# Substitutions in a nanobody against a DUF4325 domain

A leucine in one strand of the target offers its backbone as a hydrogen-bonding partner, and the starting nanobody's CDR3 loop lay against it. The target is a DUF4325 domain-containing protein from *Photobacterium galatheae*. All structures and effects on binding described here were computed, not measured.

Target sequence: MICFNEPIEITKKFNGLSTREGGAEARKYLLNCLNTENNIIIDLGNINLSPSFADECIGRLVEAIGLDQFRARVKLVNVSVSSRTLLKLVIYQRAKLTS

Starting nanobody: QVQLVESGGGSVQAGGSLRLSCAASGYTSSLKTMGWFRQAPGKEREGVAALVDRGRFTYYADSVKGRFTVSLDNAKNTVYLQMNSLKPEDTALYYCAAARRSANIPGDPDEMDYWGQGTQVTVSA

Folding the sequences together gives this model.
Amino acid sequence: MICFNEPIEITKKFNGLSTREGGAEARKYLLNCLNTENNIIIDLGNINLSPSFADECIGRLVEAIGLDQFRARVKLVNVSVSSRTLLKLVIYQRAKLTS
Amino acid sequence: QVQLVESGGGSVQAGGSLRLSCAASGYTSSLKTMGWFRQAPGKEREGVAALVDRGRFTYYADSVKGRFTVSLDNAKNTVYLQMNSLKPEDTALYYCAAARRSANIPGDPDEMDYWGQGTQVTVSA
């Protein structure tokens, strides 16, 4: 799958946006994109993410590549207000576990 | 210490154009994110456009894509927002903002370290 400078529209690519399984599937897709692209843009569609999806998709992505790589290579767009708070929490918690 | 000063706001009719300027001064060599936010009455502050890593990544809110352009003049440490095809929905107080780090969520105000005072843009039908 080619992941050029176009945002990855997670809400259109995956159906399980409220489950840990759906989050893990999305994470695997994102990791594949990071194998072929230096940088990715993730479009979250302005939906309210569940804690399970946010942690499995984004939190565990931070765990897999590390916070430095995440900060340098990943941008998130169309992030709802409630999801901003949730994402910062899961990013922080997973980054803290890997230090 | 970084200071941000906006200018260029005003009133225009729908379909018109405005160009906002944000002059950055002080310890500007540390800035990795610069951009524009806006807040309409009764609404939360939202990201409009931003340059991350001196333009390596450019962010636009979906509502302004194709109409607004953010750019940077490195020599003047000034970021611009060219606003074309303006709509009444674009009416808001526009803020320049900047951060010392590459924002992961460029539209999130909490990622920003420095803020300007804001400049009013009013678009009449």
């Amino acid at each position: 799958m080619i992941c050029f400078n176009e945002p990855i529209e997670i809400t259109k690519k995956f159906n399980g946006l409220s489950t840990r399984e759906g989050g893990a599937e999305a994470r695997k897709y994102l990791l594949n994109c990071l194998n072929t692209e230096n940088n990715i843009i993730i479009d979250l569609g302005n939906i309210n993410l569940s804690p399970s999806f946010a942690d499995e998709c984004i939190g565990r992505l931070v765990e897999a590549i590390g916070l430095d790589q995440f900060r340098a290579r990943v941008k998130l767009v169309n992030v709802s207000v409630s999801s901003r708070t949730l994402l910062k929490l899961v990013i922080y918690q997973r980054a803290k576990l890997t230090s | 210490q970084v200071q941000l000063v906006e200018s260029g706001g005003g009133s225009v009719q729908a379909g018109g154009s405005l160009r906002l300027s944000c002059a950055a001064s002080g310890y500007t060599s540390s800035l990795k994110t610069m951009g524009w936010f806006r807040q309409a009455p009764g609404k939360e502050r939202e990201g409009v456009a931003a340059l991350v890593d001196r333009g390596r990544f450019t962010y636009y809110a979906d509502s302004v894509k194709g109409r607004f352009t953010v750019s940077l003049d490195n020599a003047k440490n000034t970021v611009y927002l060219q606003m074309n095809s303006l709509k009444p929905e674009d009416t808001a107080l526009y803020y320049c903002a900047a951060a010392r780090r590459s924002a992961n969520i460029p539209g999130d105000p909490d990622e920003m370290d420095y803020w300007g005072q804001g400049t009013q843009v009013t678009v009449s039908a």

Residues are numbered sequentially along each chain, not by an antibody scheme. At the start, the binder's CDR2 rested on target N39, K75 and V77. Its CDR3 paired with the backbone of that leucine, target L76, and reached helix residues F70, R71, R84 and K88. Each trial made one substitution in the template, the best design so far, and was judged against it.

## Trial 1: A103W

Binder A103, in CDR3, only grazed target K75. The predicted verdict on A103W was strongly destabilizing for binding, and the template was kept. No reliable pose emerged, so the cause is uncertain, but tryptophan may be too bulky for this part of the loop.

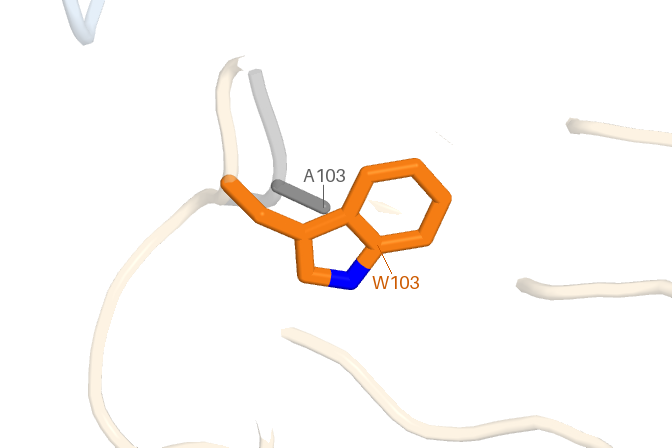
A103W, in the colours used for close-ups (old side chain gray, new orange, target blue), with no target residue near enough to draw. In every panel, a dashed line is a polar contact in that particular model; the discussion ignores those that don't recur across predictions.

## Trial 2: F57Q

Binder F57, in CDR2, packed against target N39 and K75. The F57Q variant was predicted to bind far worse and was dropped. It too could not be placed with confidence. Polar glutamine is probably a poor replacement for a ring lying along a lysine's hydrocarbon stem.

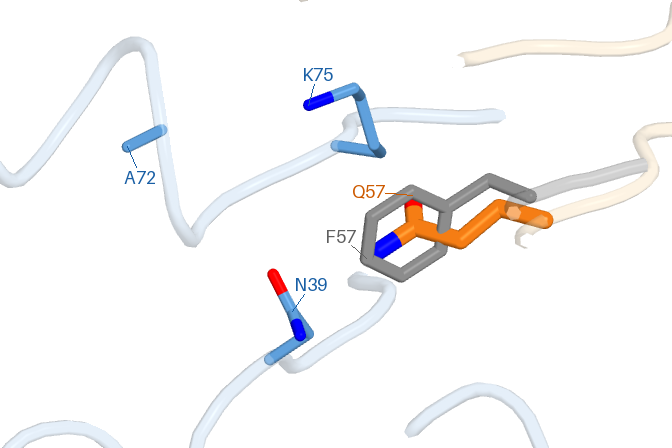
F57Q with target N39, A72 and K75.

## Trial 3: F57I

The same ring, resting on target N39 and K75, was next replaced with isoleucine. Per the model, F57I probably lowered affinity, so the template stood. I57 contacted target I41 and K75 but not N39, while binder S102 and N104 gained hydrogen bonds. The milder loss compared with glutamine suggests that nonpolar character matters here.

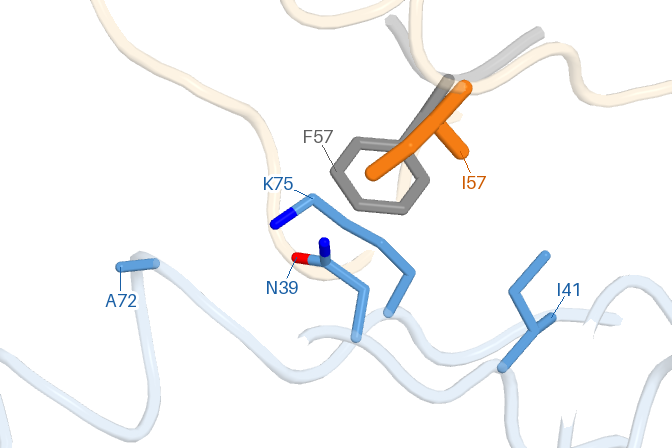
F57I with target N39, I41, A72 and K75.

## Trial 4: P106I

Binder P106, in CDR3, made only glancing contact with target L76. P106I was predicted to stabilize binding and became the template.

I106 packed on target K75 and V77 and formed a backbone-to-backbone hydrogen bond with L76. Proline has no amide hydrogen to donate, so replacing it probably let the loop pair more fully with the strand, while the branched side chain covered nonpolar surface. Nearby, binder S102 gained a hydrogen bond to target K75, N104 gained one to the R71 backbone, and I105 traded L76 for K88.

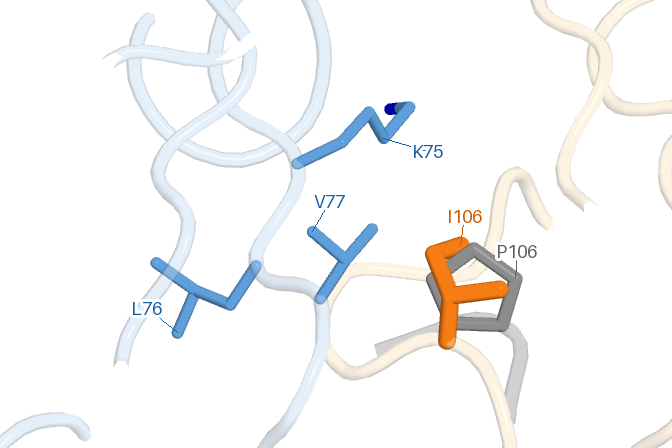
P106I with target K75, L76 and V77.

## Trial 5: I105V

Binder I105, in CDR3, now lay against target V79 and K88. Shortened by I105V, the nanobody was expected to bind less well, and the change was discarded. Valine kept V79 but lost K88. That extra reach apparently mattered more than a hydrogen bond gained between binder R56 and target N39.

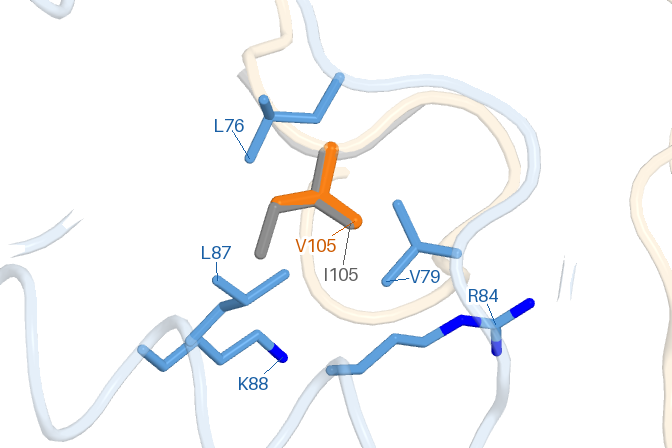
I105V with target L76, V79, R84, L87 and K88.

## Trial 6: M112Y

Binder M112, late in CDR3, had no lasting contact with the target. In the model, M112Y left affinity about the same, and it was not adopted. Tyrosine found no steady partner either, which probably explains the indifference, although binder I105 regained target L76.

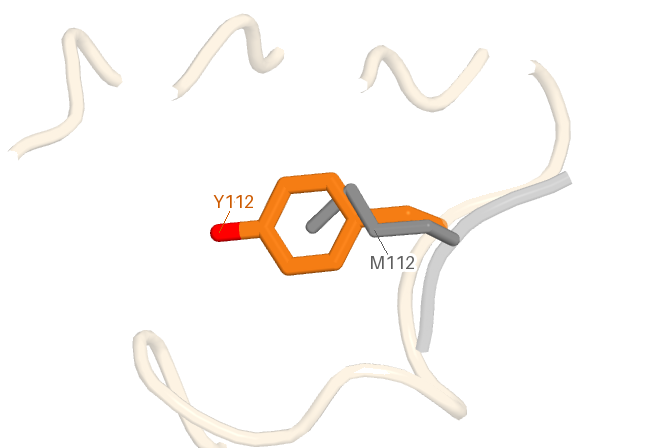
M112Y, with no target residue close enough to be shown.

## Trial 7: F57I

F57I was tried again, now in a template carrying I106, where the ring touched target N39, I41 and K75. The computed effect on binding was roughly neutral, and F57 stayed. Isoleucine retained only K75. The contacts do not explain why it was tolerated this time, though the improved CDR3 may have reduced reliance on CDR2. A substitution's effect can depend on its background.

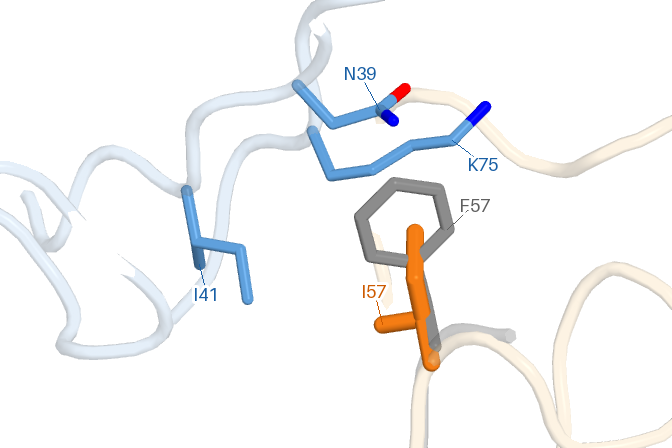
F57I with target N39, I41 and K75.

## Trial 8: Y59F

Binder Y59, in CDR2, packed on target V77. The Y59F variant was predicted to bind better and took over as the template.

F59 spread across target I41, K75 and V77, while binder F57 gave up I41 and I106 gave up K75. Without its hydroxyl, the ring could probably settle onto this largely nonpolar patch without the cost of burying a polar group.

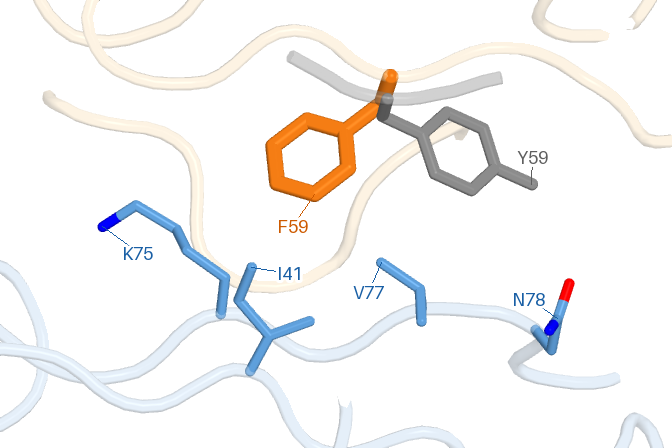
Y59F with target I41, K75, V77 and N78.

## Trial 9: R101Y

Binder R101, in CDR3, sat close to another positive charge, target R71. According to the model, R101Y sharply lowered affinity, and arginine was retained.

Y101 made no stable target contact. Binder F59 lost target I41 and K75, and S102 lost its bond to K75, although F57 and I106 picked up contacts. Removing an apparent repulsion may have disturbed how the loops sat on the target.

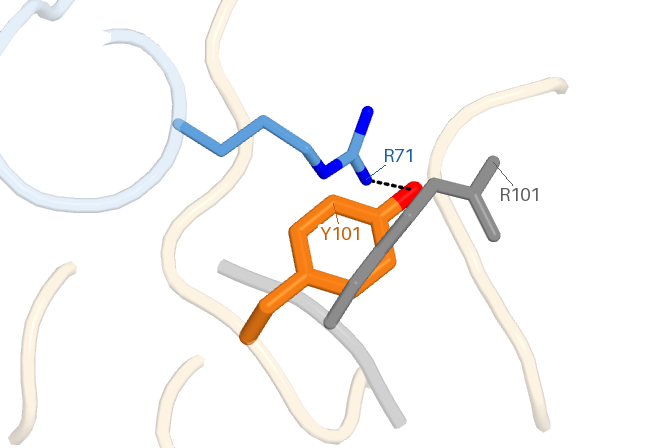
R101Y with target R71.

## Trial 10: N104I

Binder N104, in CDR3, packed on target F70 and R71, hydrogen-bonded to the backbones of R71 and V74, and paired its own backbone with L76. The prediction for N104I was stabilizing, making it the new template.

Isoleucine gave up the side-chain hydrogen bonds but kept the backbone pairing and packed on target F70, R71 and L76. A hydrophobic side chain probably suits this junction of helix and strand better than an amide. Binder S102 also gained packing and a backbone hydrogen bond with target R71, and R56 bonded to the A72 backbone.

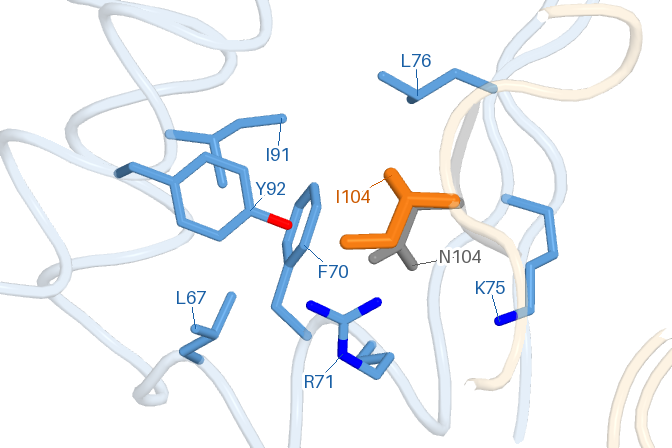
N104I with target L67, F70, R71, K75, L76, I91 and Y92.

## Trial 11: I106R

Binder I106 paired with the backbone of target L76 and packed on V77. With I106R, modelled binding was far weaker, so isoleucine remained. No dependable pose was found. Arginine has an amide hydrogen too, so the likely problem was its long, charged side chain beside target V77 and positive K75.

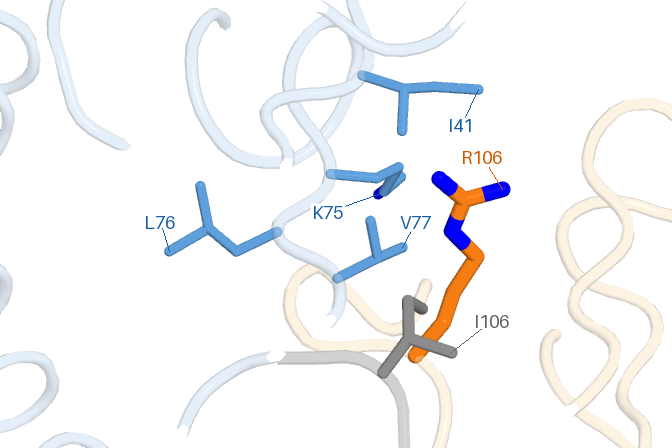
I106R, laid onto the earlier design's pose, with target I41, K75, L76 and V77.

## Trial 12: R101K

Binder R101 by now packed against target R71, despite their like charges. R101K made little difference to predicted affinity and was not carried forward. Lysine kept both the packing and the charge, though binder R56 lost its bond to target A72. Taken with the tyrosine result, this suggests that a long, flexible, positive side chain fits here.

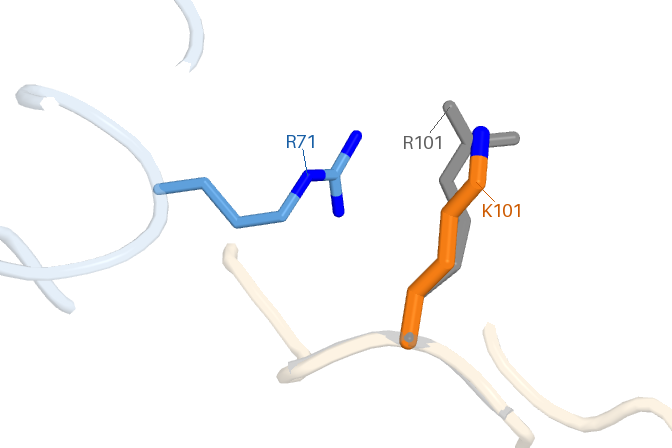
R101K with target R71.

## Trial 13: V52G

Binder V52, in CDR2, just brushed target K75. V52G was computed to be severely destabilizing for binding and was rejected. Glycine had no steady target contact, binder R56 lost its bonds to target N39 and A72, and F59 lost I41. Valine probably braces CDR2, positioning neighbours that touch the target more than it does.

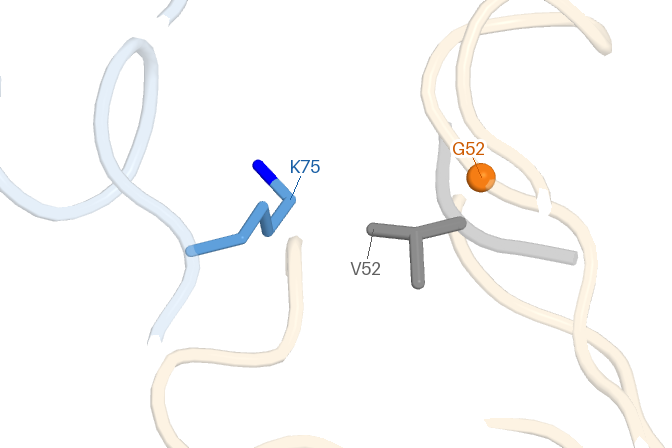
V52G with target K75.

## Trial 14: D110I

Binder D110, in CDR3, formed a salt bridge with target K88. The D110I variant was expected to bind more weakly, leaving the template unchanged. Isoleucine hardly reached K88, binder G107 lost its bond to target R84, and R101 lost its packing on R71. The negative charge probably helps hold the loop against this positive helix.

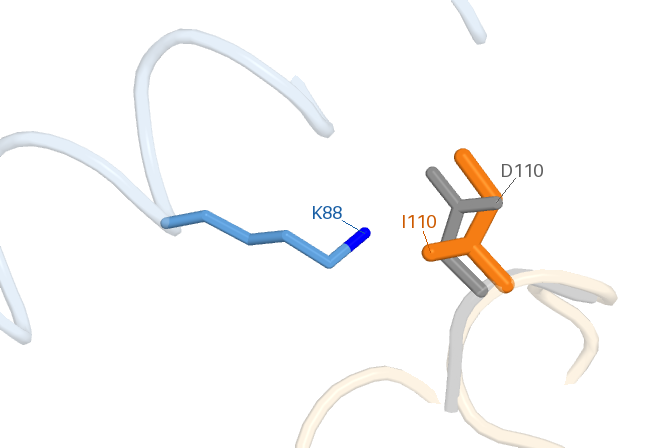
D110I with target K88.

## Trial 15: G107T

Binder G107, in CDR3, hydrogen-bonded through its backbone to target R84. By the model's estimate, G107T reduced affinity, and glycine was kept. The bond survived, but contacts shifted elsewhere, with binder F59 losing target I41 and K75 as other residues gained packing. Glycine may permit a backbone shape that threonine strains, though the contacts do not settle this.

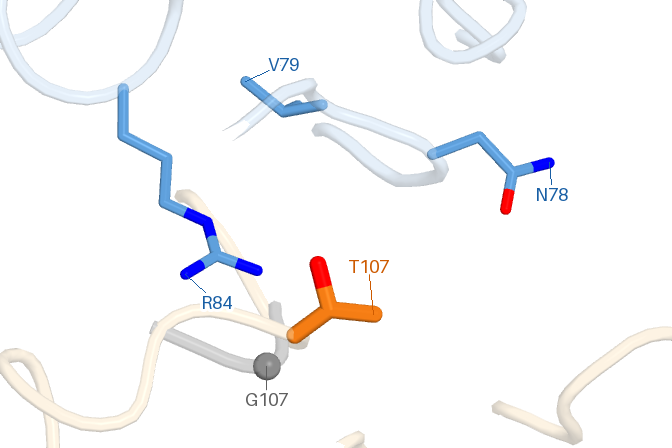
G107T with target N78, V79 and R84.

## Trial 16: I105Y

Binder I105 now touched target V79, R84 and K88. The predicted effect of I105Y was strongly destabilizing, and the template was retained. Tyrosine packed on L76 and K88 but lost V79 and R84. Binder R101 and S102 lost their packing on target R71, and A103 its backbone bond to K75. Valine seemed too short here, and tyrosine was probably large enough to displace the loop.

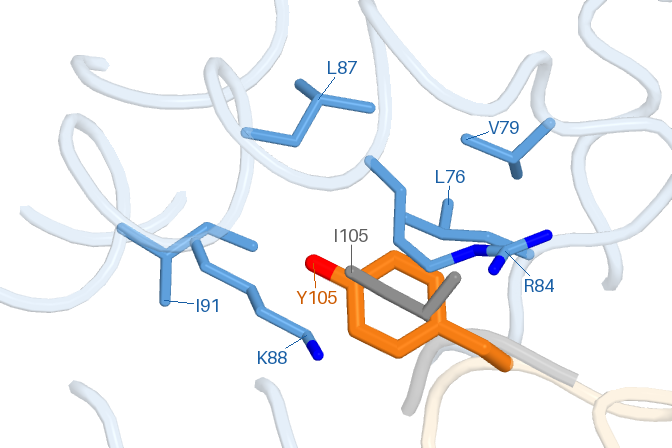
I105Y with target L76, V79, R84, L87, K88 and I91.

## The design with P106I, Y59F and N104I

The best design combined these three substitutions. It was predicted to bind far better than the starting nanobody, with a confidently modelled interface.

Final sequence: QVQLVESGGGSVQAGGSLRLSCAASGYTSSLKTMGWFRQAPGKEREGVAALVDRGRFTFYADSVKGRFTVSLDNAKNTVYLQMNSLKPEDTALYYCAAARRSAIIIGDPDEMDYWGQGTQVTVSA

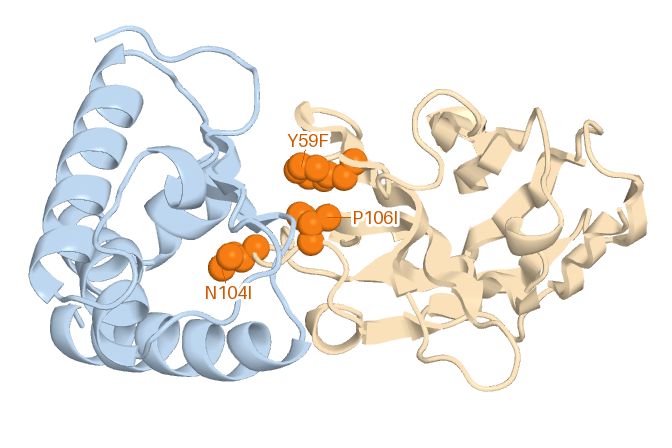
The final complex, with the target pale blue, the binder pale orange and side chains that differ from the start as orange spheres.

## What the target wants from a binder

The predictions favor a CDR3 that pairs with the backbone of target L76 through binder positions 104 and 106, with isoleucine at 104, 105 and 106. These cover target F70, R71, L76, V77 and V79 and reach R84 and K88. In CDR2, they favor phenylalanine at 59 and a nonpolar residue at 57, over target I41, K75 and V77.

Around that core, the modelled interface pairs binder D108 and D110 with target K88, and does best with valine at 52, glycine at 107 and arginine or lysine at 101. The predictions argue against proline or arginine at 106, bulky rings at 101, 103 or 105, shortening 52 or 105, glutamine at 57 and removing the charge at 110.